The target was the YolD-like protein of Campylobacter.

Target sequence: MKNDRAKIFSSFNPLSTLSKALREQERQASQKLEIDEAKAYENLEILSTLKPGDNISLTYHDGFDCIHLSGLTTQINLKLQKINIAKTEINFNDIYDITKNS

Starting antibody Fv, with heavy (HC) and light (LC) chains each numbered sequentially: VH: QVQLLQGGAGLLKPSETLSLTCAVYGGSFSNLVISWIRQPPGKGLEWIGEIRHDGSTNYNPSLESRISISVDTSKNQVFLRVRFVTAADTAVYFCSGTYGKSGRLRVLPIWGQGTMVTVSS VL: DIVMTQSPLSLPVTPGEPASISCRSSQSLSDEYGPGRLVWYLQKPGQAPHLLIYLALFLHSGVPGRFSGSGSGTDFTLKISRVEVEDVGVYYCMQTARLPITFGQGTKLEIK

Computed backbone of the complex, before any changes:
């Protein structure tokens, strides 16, 4: 889950807690899209070749939005179907697209 | 959703040429690799070879001198030819498909129904 | 060519009991960080093989959860936690690491 460190600036303490809650409600949760079988196999082929230090770009659903992320793979766990890019942990099932950067 | 439908001759005499077809329905052929696999009666599976959309092939070295695999992309059809057949070529012949783009993930999720080929005297 | 050796070749089971099938390759099917490039199929009588597990670990869509795969390197296992009558058939492992593609000899699972 992305931690919303984006802050609504408030001059009142009771309203600051309410402002955070309203801001979180304002985020529209987008529906997770299904990908077709061919794309799922393509994504898995790339994931199965990754090792720590590979530079990748991916698009995934973080529970709320479709997020594009690029960076170095820090960990990959095929049994748990998880990949880490820096401090972000992503489930394979949430990935729409992944490519290996050169 | 991709389906493979097989056709071709099922009864041959020794020295004839086996010709089989595999038609692709319900999807783009451009992202598939089609393989041929055979299974003699009561025996295990043997990979014959594969072909990509661009016509490039890989063959099992044990059969390479007698086989050819080709594609007609306008008809979404793949063909297998095996020359100079003998009784040892009697088998069920399957075509199978795998998805492939950036690498060779040869997972065969898609199979044709099989064609029984008998070579008799 | 990579030789694939399955054991047992015949596996009589009682419904409701677990089953385990071994597949050993003559060469490693794994890169240093990669998965085992091994696939499991079930072939029921008169049918084409159908996919159960790919990359040694991943369950194909629609396959019951009682099936699981494990292993790496040269040693791989297919497990059925509770065998059902519909699981009868011949199980094949297939390596996809190197051409030519090669299969194990098959394991015939049948009801006692």
């Amino acid at each position: 889950m992305k931690n919303d460190r984006a802050k609504i600036f408030s001059s009142f303490n009771p309203l600051s807690t309410l402002s955070k809650a309203l801001r979180e409600q304002e985020r529209q949760a987008s529906q997770k899209l299904e990908i077709d079988e061919a794309k799922a196999y393509e994504n898995l082929e790339i994931l199965s070749t990754l090792k720590p230090g590979d530079n990748i770009s991916l698009t995934y659903h973080d529970g709320f939005d479709c997020i594009h992320l690029s960076g170095l793979t820090t960990q990959i766990n095929l049994k748990l179907q998880k990949i880490n890019i820096a401090k972000t942990e992503i489930n394979f099932n949430d990935i729409y697209d992944i490519t290996k950067n050169s | 959703q991709v389906q493979l439908l097989q056709g071709g001759a099922g009864l041959l005499k020794p020295s004839e040429t086996l010709s089989l077809t595999c038609a692709v329905y319900g999807g783009s052929f451009s992202n598939l690799v089609i393989s041929w696999i055979r299974q003699p009666p009561g025996k295990g599976l043997e990979w014959i070879g594969e072909i990509r959309h661009d016509g490039s092939t890989n063959y099992n070295p044990s059969l390479e001198s007698r086989i050819s695999i080709s594609v007609d992309t306008s008809k979404n059809q793949v063909f297998l030819r095996v020359r100079f057949v003998t009784a040892a070529d009697t088998a069920v012949y399957f075509c199978s498909g795998t998805y492939g783009k950036s690498g060779r993930l040869r997972v065969l999720p898609i199979w044709g129904q099989g064609t029984m080929v008998t070579v008799s005297s | 060519d990579i030789v694939m050796t399955q054991s047992p070749l015949s596996l009589p089971v009682t419904p409701g009991e677990p089953a385990s099938i071994s597949c050993r390759s003559s060469q490693s099917l794994s890169d240093e960080y990669g998965p085992g490039r091994l696939v499991w199929y079930l072939q029921k009588p008169g049918q084409a093989p159908h996919l159960l597990i790919y990359l040694a670990l991943f369950l194909h869509s629609g396959v019951p959860g009682r099936f699981s795969g494990s292993g790496s390197g040269t040693d791989f296992t297919l497990k059925i936690s509770r065998v059902e009558v519909e699981d009868v058939g011949v199980y094949y492992c297939m390596q996809t690491a190197r051409l030519p593609i090669t299969f194990g000899q098959g394991t015939k699972l049948e009801i006692k």

All structures and binding effects described here were predicted by computation, and none was measured in a laboratory.

## Round 1: HC 107

Changing HC valine 107 to tryptophan gave a poorer predicted binder, so the starting design remained the running best. The valine had rested against target Tyr41, whereas the variant could not be placed reliably on the target. The indole ring may have been too large for that space.

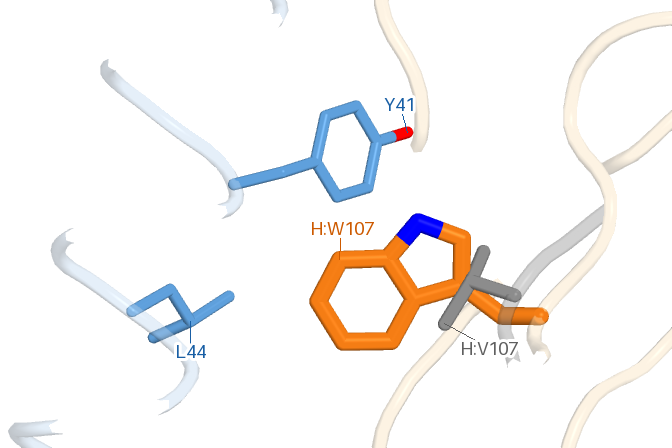
HC valine 107 to tryptophan, overlaid on the earlier pose near target Tyr41 and Leu44, with the old side chain gray, the new one orange and target residues blue. These views use one predicted model apiece and draw its polar contacts as dashes; the text follows the consensus of the predictions, so the two can differ.

## Round 2: HC 105 and 109

HC leucine 105 to serine and HC proline 109 to valine together raised computed binding, and both were carried forward. Ser105 only grazed target Glu45, against which the leucine had packed. Val109 kept the proline's contact with target Tyr41, whose ring gained packing from LC His60 and lost it from HC Val107. The benefit may have come from this rearrangement, but neither substitution was tested alone.

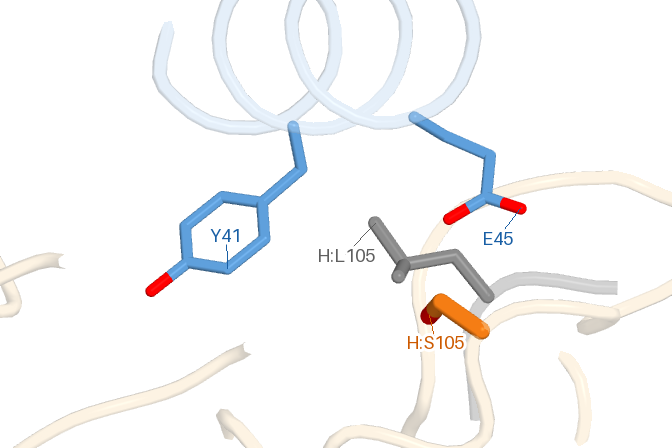
HC leucine 105 to serine, with target Tyr41 and Glu45.

## Round 3: HC 99 and 105, LC 34

Combining HC tyrosine 99 to phenylalanine, HC serine 105 to leucine and LC glycine 34 to serine produced a better predicted binder, which became the running best. Lacking the hydroxyl, Phe99 lost the hydrogen bond and packing with target Glu37 but stayed against Ala38 and Tyr41. The restored Leu105 lay against target Leu44 and Glu45, and the faint contact of LC residue 34 moved from target Ser48 to Leu78.

The pose also shifted. Target Glu45 exchanged a salt bridge with LC Arg37 for hydrogen bonds with HC Ser102 and the HC Lys101 backbone, and HC Asn31 packed against target Glu42. LC Tyr33 and Pro35 left target Lys51 and Ser48, respectively. No single substitution could be credited.

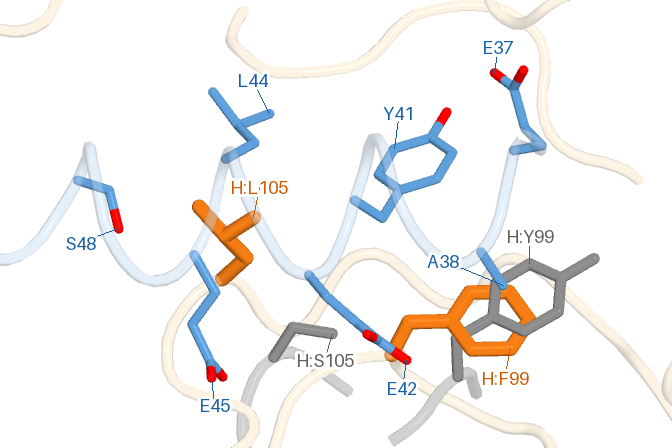
HC tyrosine 99 to phenylalanine and serine 105 to leucine, with target Glu37, Ala38, Tyr41, Leu44 and Glu45.

## Round 4: LC 58

With LC phenylalanine 58 to leucine, computed binding went down and the substitution was dropped. The ring in CDR-L2 had spanned target Lys79 and Gln81, but leucine reached only Gln81. Backbone hydrogen bonds from HC Lys101 to target Glu45 and from LC Tyr33 to target Leu78 disappeared. LC Leu57 replaced LC Pro35 against target Lys79, and HC Asn31 hydrogen-bonded to target Glu42, apparently without making up the loss.

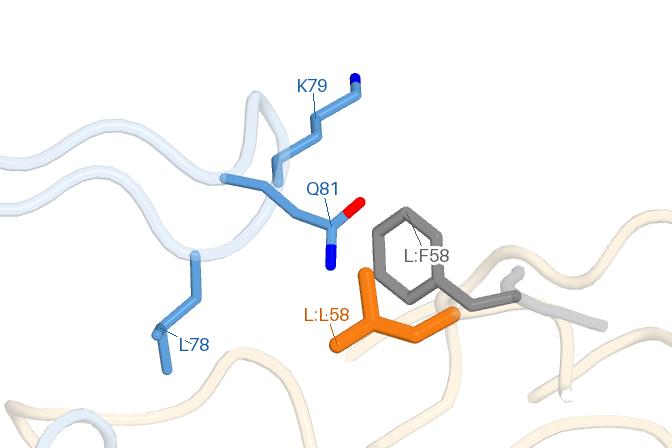
LC phenylalanine 58 to leucine, with target Leu78, Lys79 and Gln81.

## Round 5: HC 100, LC 55 and 58

The variant carrying HC glycine 100 to alanine, LC leucine 55 to glycine and LC phenylalanine 58 to tyrosine was a far poorer predicted binder and was discarded. No dependable binding arrangement emerged. Glycine removed the side chain that had covered target Leu44, alanine added bulk near target Glu42 and Glu45, and tyrosine added a hydroxyl near target Lys79 and Gln81. Any of these could have contributed.

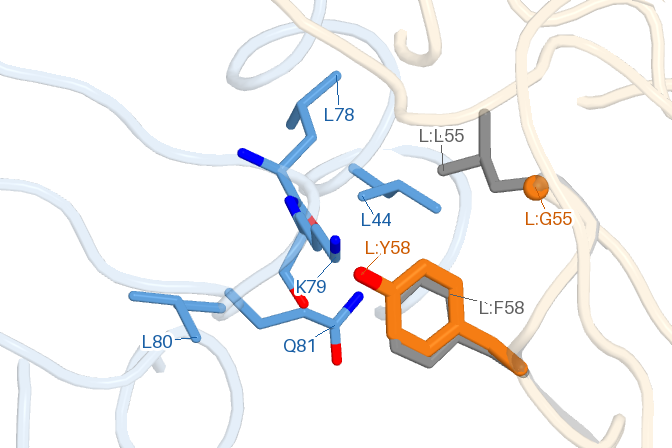
LC phenylalanine 58 to tyrosine and leucine 55 to glycine, overlaid on the earlier pose near target Leu44, Lys79 and Gln81.

## Round 6: HC 99 and 102, LC 58

HC phenylalanine 99 to alanine, HC serine 102 to alanine and LC phenylalanine 58 to tryptophan sent computed binding sharply down, and none was kept. The variant's position on the target was uncertain. The alanines removed a ring from target Ala38 and Tyr41 and a hydroxyl bonded to target Glu45, while tryptophan may have crowded target Lys79 and Gln81.

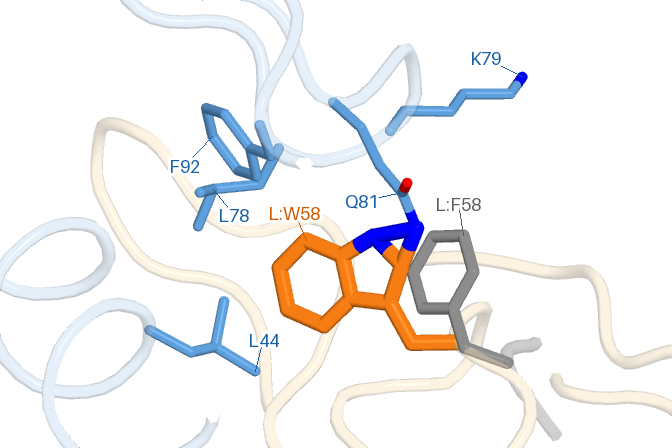
LC phenylalanine 58 to tryptophan, with target Leu44, Leu78, Lys79, Gln81 and Phe92.

## Round 7: HC 57 and 101

After HC threonine 57 to serine and HC lysine 101 to arginine, computed binding was essentially unchanged, and the running best stood. Neither residue at HC 57 touched the target consistently. Arg101 kept the positive charge but only brushed target Glu45, losing the backbone hydrogen bond. Gains elsewhere, including a hydrogen bond from HC Asn31 to target Glu42, may have compensated.

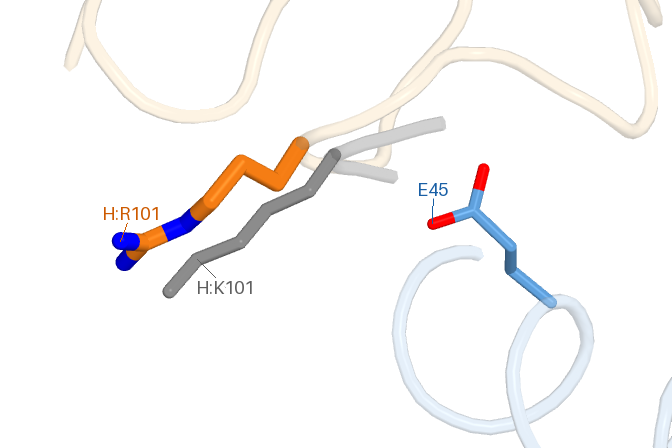
HC lysine 101 to arginine, with target Glu45.

## Round 8: HC 101, LC 58

Pairing HC lysine 101 to arginine with LC phenylalanine 58 to asparagine gave a comparable predicted binder, which was not adopted. This time Arg101 preserved the backbone bond to target Glu45. Asn58 touched only target Gln81, leaving Lys79 to LC Leu57. Leucine had done likewise in round 4, so the backbone bonds lost in that round may have mattered more than the missing ring.

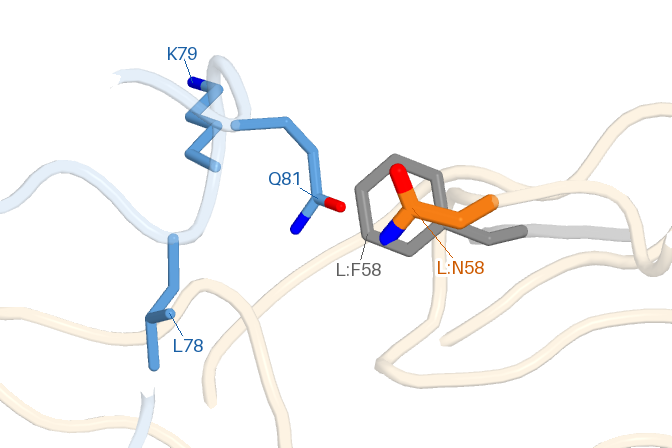
LC phenylalanine 58 to asparagine, with target Leu78, Lys79 and Gln81.

## Round 9: HC 99, LC 61

HC phenylalanine 99 to asparagine with LC serine 61 to histidine made a much poorer predicted binder, and both were rejected. The complex could not be modelled with confidence. A small polar amide was probably an inadequate replacement for the ring against target Ala38 and Tyr41, although histidine could also have intruded where serine had just reached target Glu37.

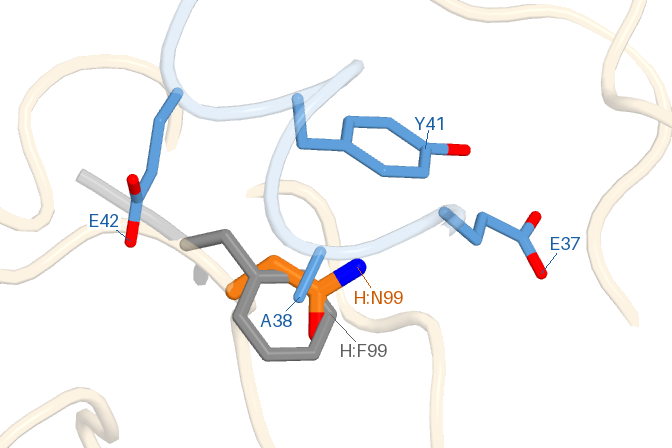
HC phenylalanine 99 to asparagine, with target Glu37, Ala38, Tyr41 and Glu42.

## Round 10: HC 105

On its own, HC leucine 105 to serine lowered computed binding greatly, so leucine stayed. It had packed against target Leu44 and Glu45, and without it no reliable pose was found. The same substitution had been part of the improvement in round 2, which suggested that the pose adopted in round 3 depended more on this nonpolar side chain, or that HC Val109 had masked its cost.

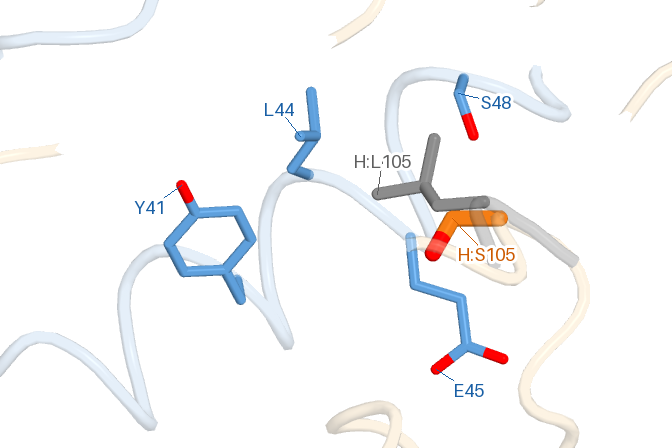
HC leucine 105 to serine, with target Tyr41, Leu44, Glu45 and Ser48.

## Round 11: HC 105

HC leucine 105 to glutamate yielded a poorer predicted binder and was not retained. Glutamate still lay against target Leu44 and hydrogen-bonded to target Ser48, as did HC Arg104, but its packing with target Glu45 was gone. Its longer side chain may explain why it cost less than serine, while its negative charge near Glu45 plausibly outweighed the new hydrogen bonds.

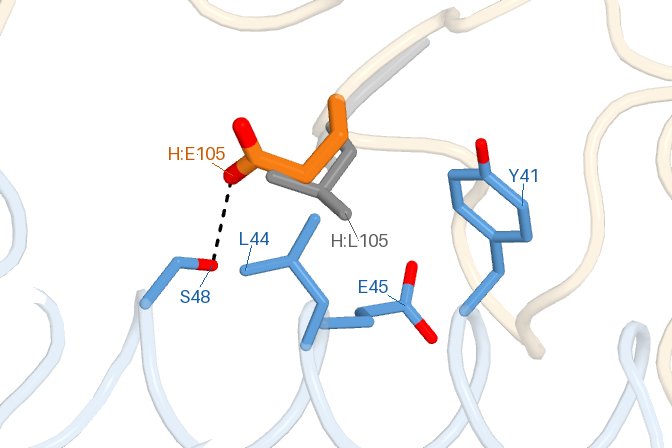
HC leucine 105 to glutamate, with target Tyr41, Leu44, Glu45 and Ser48.

## Round 12: HC 104, LC 54

When HC arginine 104 to lysine was combined with LC tyrosine 54 to arginine, computed binding fell steeply, and the pair was set aside. The variant had no well-defined placement. Arg104 had bonded to target Glu45 through its backbone, which lysine could in principle also do. The likelier cause, though not isolated, was putting a charge where the framework tyrosine had covered target Tyr41 and Leu44.

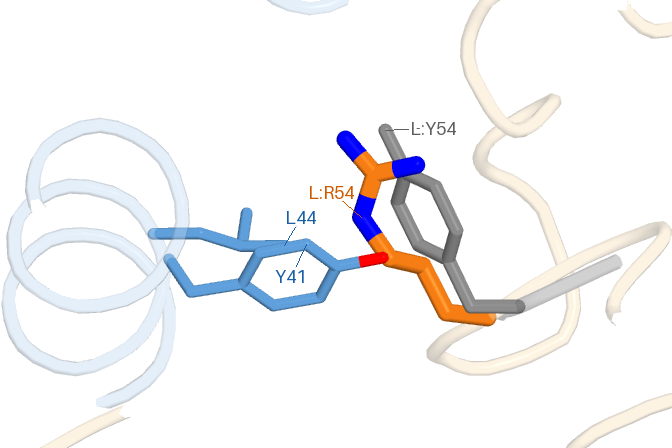
LC tyrosine 54 to arginine, with target Tyr41 and Leu44.

## Round 13: HC 31, 99 and 109

The HC substitutions asparagine 31 to serine, phenylalanine 99 to leucine and valine 109 to tryptophan resulted in a far poorer predicted binder, leaving the running best in place. The new contacts could not be established. Asn31 had touched target Glu42, and both Phe99 and Val109 had met target Tyr41. Removing one ring and inserting a larger one nearby may have spoiled the fit around that tyrosine.

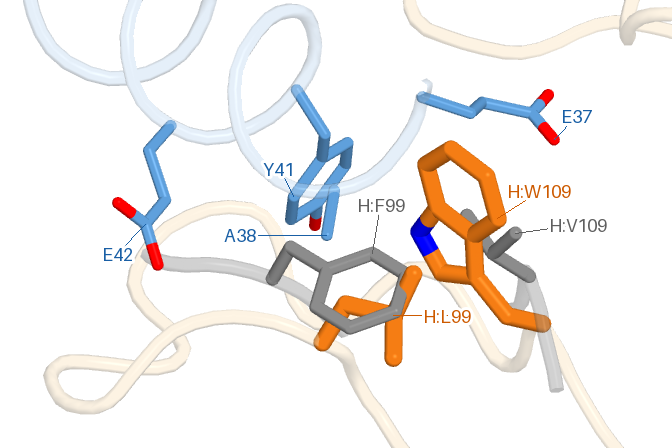
HC phenylalanine 99 to leucine and valine 109 to tryptophan, with target Glu37, Ala38, Tyr41 and Glu42.

## Round 14: LC 35

LC proline 35 to valine left computed binding about level and was not carried forward. In CDR-L1, valine kept the proline's contact with target Lys79 but lost Leu78, while HC Val109 gained target Glu37. The proline ring thus seemed dispensable.

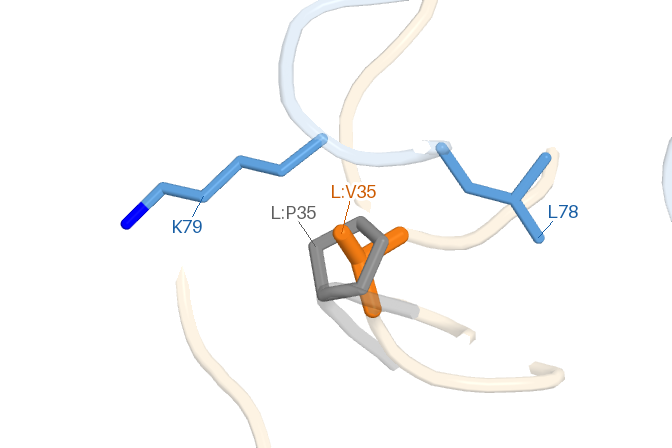
LC proline 35 to valine, with target Leu78 and Lys79.

## Round 15: LC 34 and 57

With LC serine 34 to alanine and LC leucine 57 to tyrosine, computed binding declined, and neither was kept. Alanine, like serine, only skimmed target Leu78. Tyr57 engaged target Lys79 more fully than leucine had, and LC Tyr33 gained packing and a hydrogen bond with target Lys51. As in round 4, however, the backbone bonds from LC Tyr33 to target Leu78 and HC Lys101 to target Glu45 were lost. Round 7 had tolerated both losses, so the contacts did not fully explain either decline.

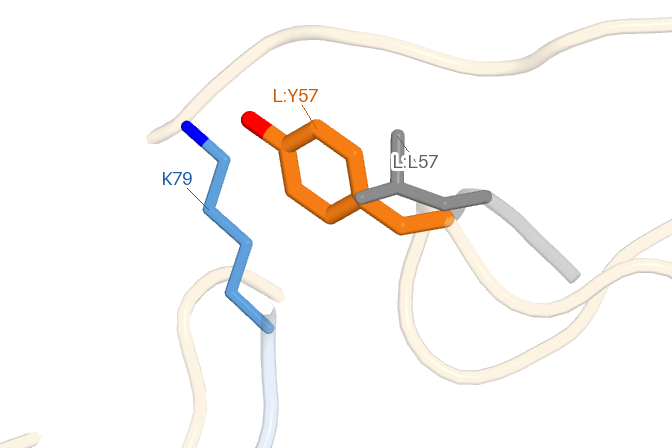
LC leucine 57 to tyrosine, with target Lys79.

## Round 16: HC 100 and 104

HC glycine 100 to histidine plus HC arginine 104 to asparagine gave a much poorer predicted binder, which was discarded. Its docking was unresolved. Gly100 had sat close to target Glu42 and Glu45, and the Arg104 backbone had bonded to Glu45. Either substitution might have distorted this stretch of CDR-H3, particularly the replacement of a flexible glycine by a ring.

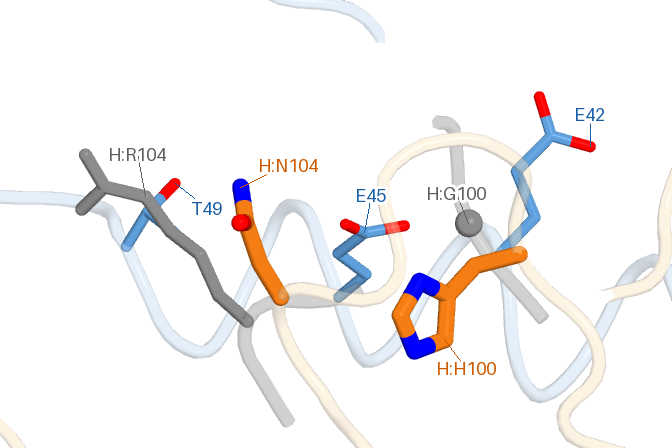
HC arginine 104 to asparagine and glycine 100 to histidine, with target Glu42, Glu45 and Thr49.

## Round 17: LC 97

With LC alanine 97 to leucine, computed binding went up, and the variant became the running best. Neither residue at this CDR-L3 position made lasting contact with the target. HC Val109 gained packing against target Glu37, while LC Tyr33 lost its backbone bond to target Leu78. These changes did not clearly explain the gain, which may have come from better support of neighbouring loops.

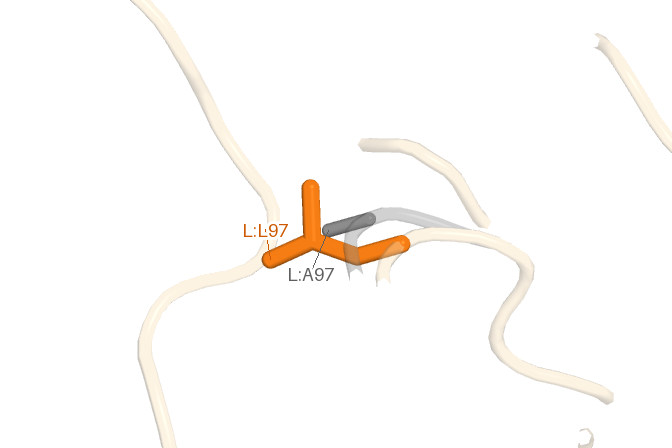
LC alanine 97 to leucine, with no target residue near enough to be drawn.

## Final design and target preferences

The round 17 design was the best overall and a far better predicted binder than the start, with a moderately confident modelled interface. It carried HC tyrosine 99 to phenylalanine, HC proline 109 to valine, LC glycine 34 to serine and LC alanine 97 to leucine.

Final sequence: VH: QVQLLQGGAGLLKPSETLSLTCAVYGGSFSNLVISWIRQPPGKGLEWIGEIRHDGSTNYNPSLESRISISVDTSKNQVFLRVRFVTAADTAVYFCSGTFGKSGRLRVLVIWGQGTMVTVSS VL: DIVMTQSPLSLPVTPGEPASISCRSSQSLSDEYSPGRLVWYLQKPGQAPHLLIYLALFLHSGVPGRFSGSGSGTDFTLKISRVEVEDVGVYYCMQTLRLPITFGQGTKLEIK

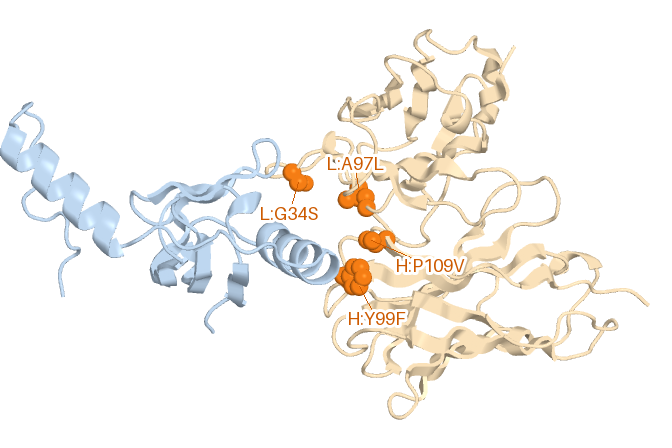
The final complex, with the target pale blue, the binder pale orange and side chains that differ from the start as orange spheres.

The predictions favored nonpolar cover for the target helix around Ala38, Tyr41 and Leu44: aromatic rings at HC 99 and LC 54, leucines at HC 105 and LC 55, and compact valines at HC 107 and 109. Only HC 105 and 107 among these were tested singly. They also favored hydrogen-bond donors around target Glu45, supplied by the backbone of HC 101 to 104 and the HC Ser102 hydroxyl, with glycine kept at HC 100. LC His60 added hydrogen bonds to target Glu37 and Tyr41.

Near target Leu78 to Gln81, the predictions were more permissive, accepting proline or valine at LC 35 and phenylalanine or, in one combination, asparagine at LC 58. Away from the interface, they preferred leucine to alanine at LC 97. They disfavored tryptophan at HC 107, leucine at LC 58, serine or glutamate at HC 105 in the later pose, and every combination that removed the ring at HC 99 or LC 54 or enlarged HC Gly100.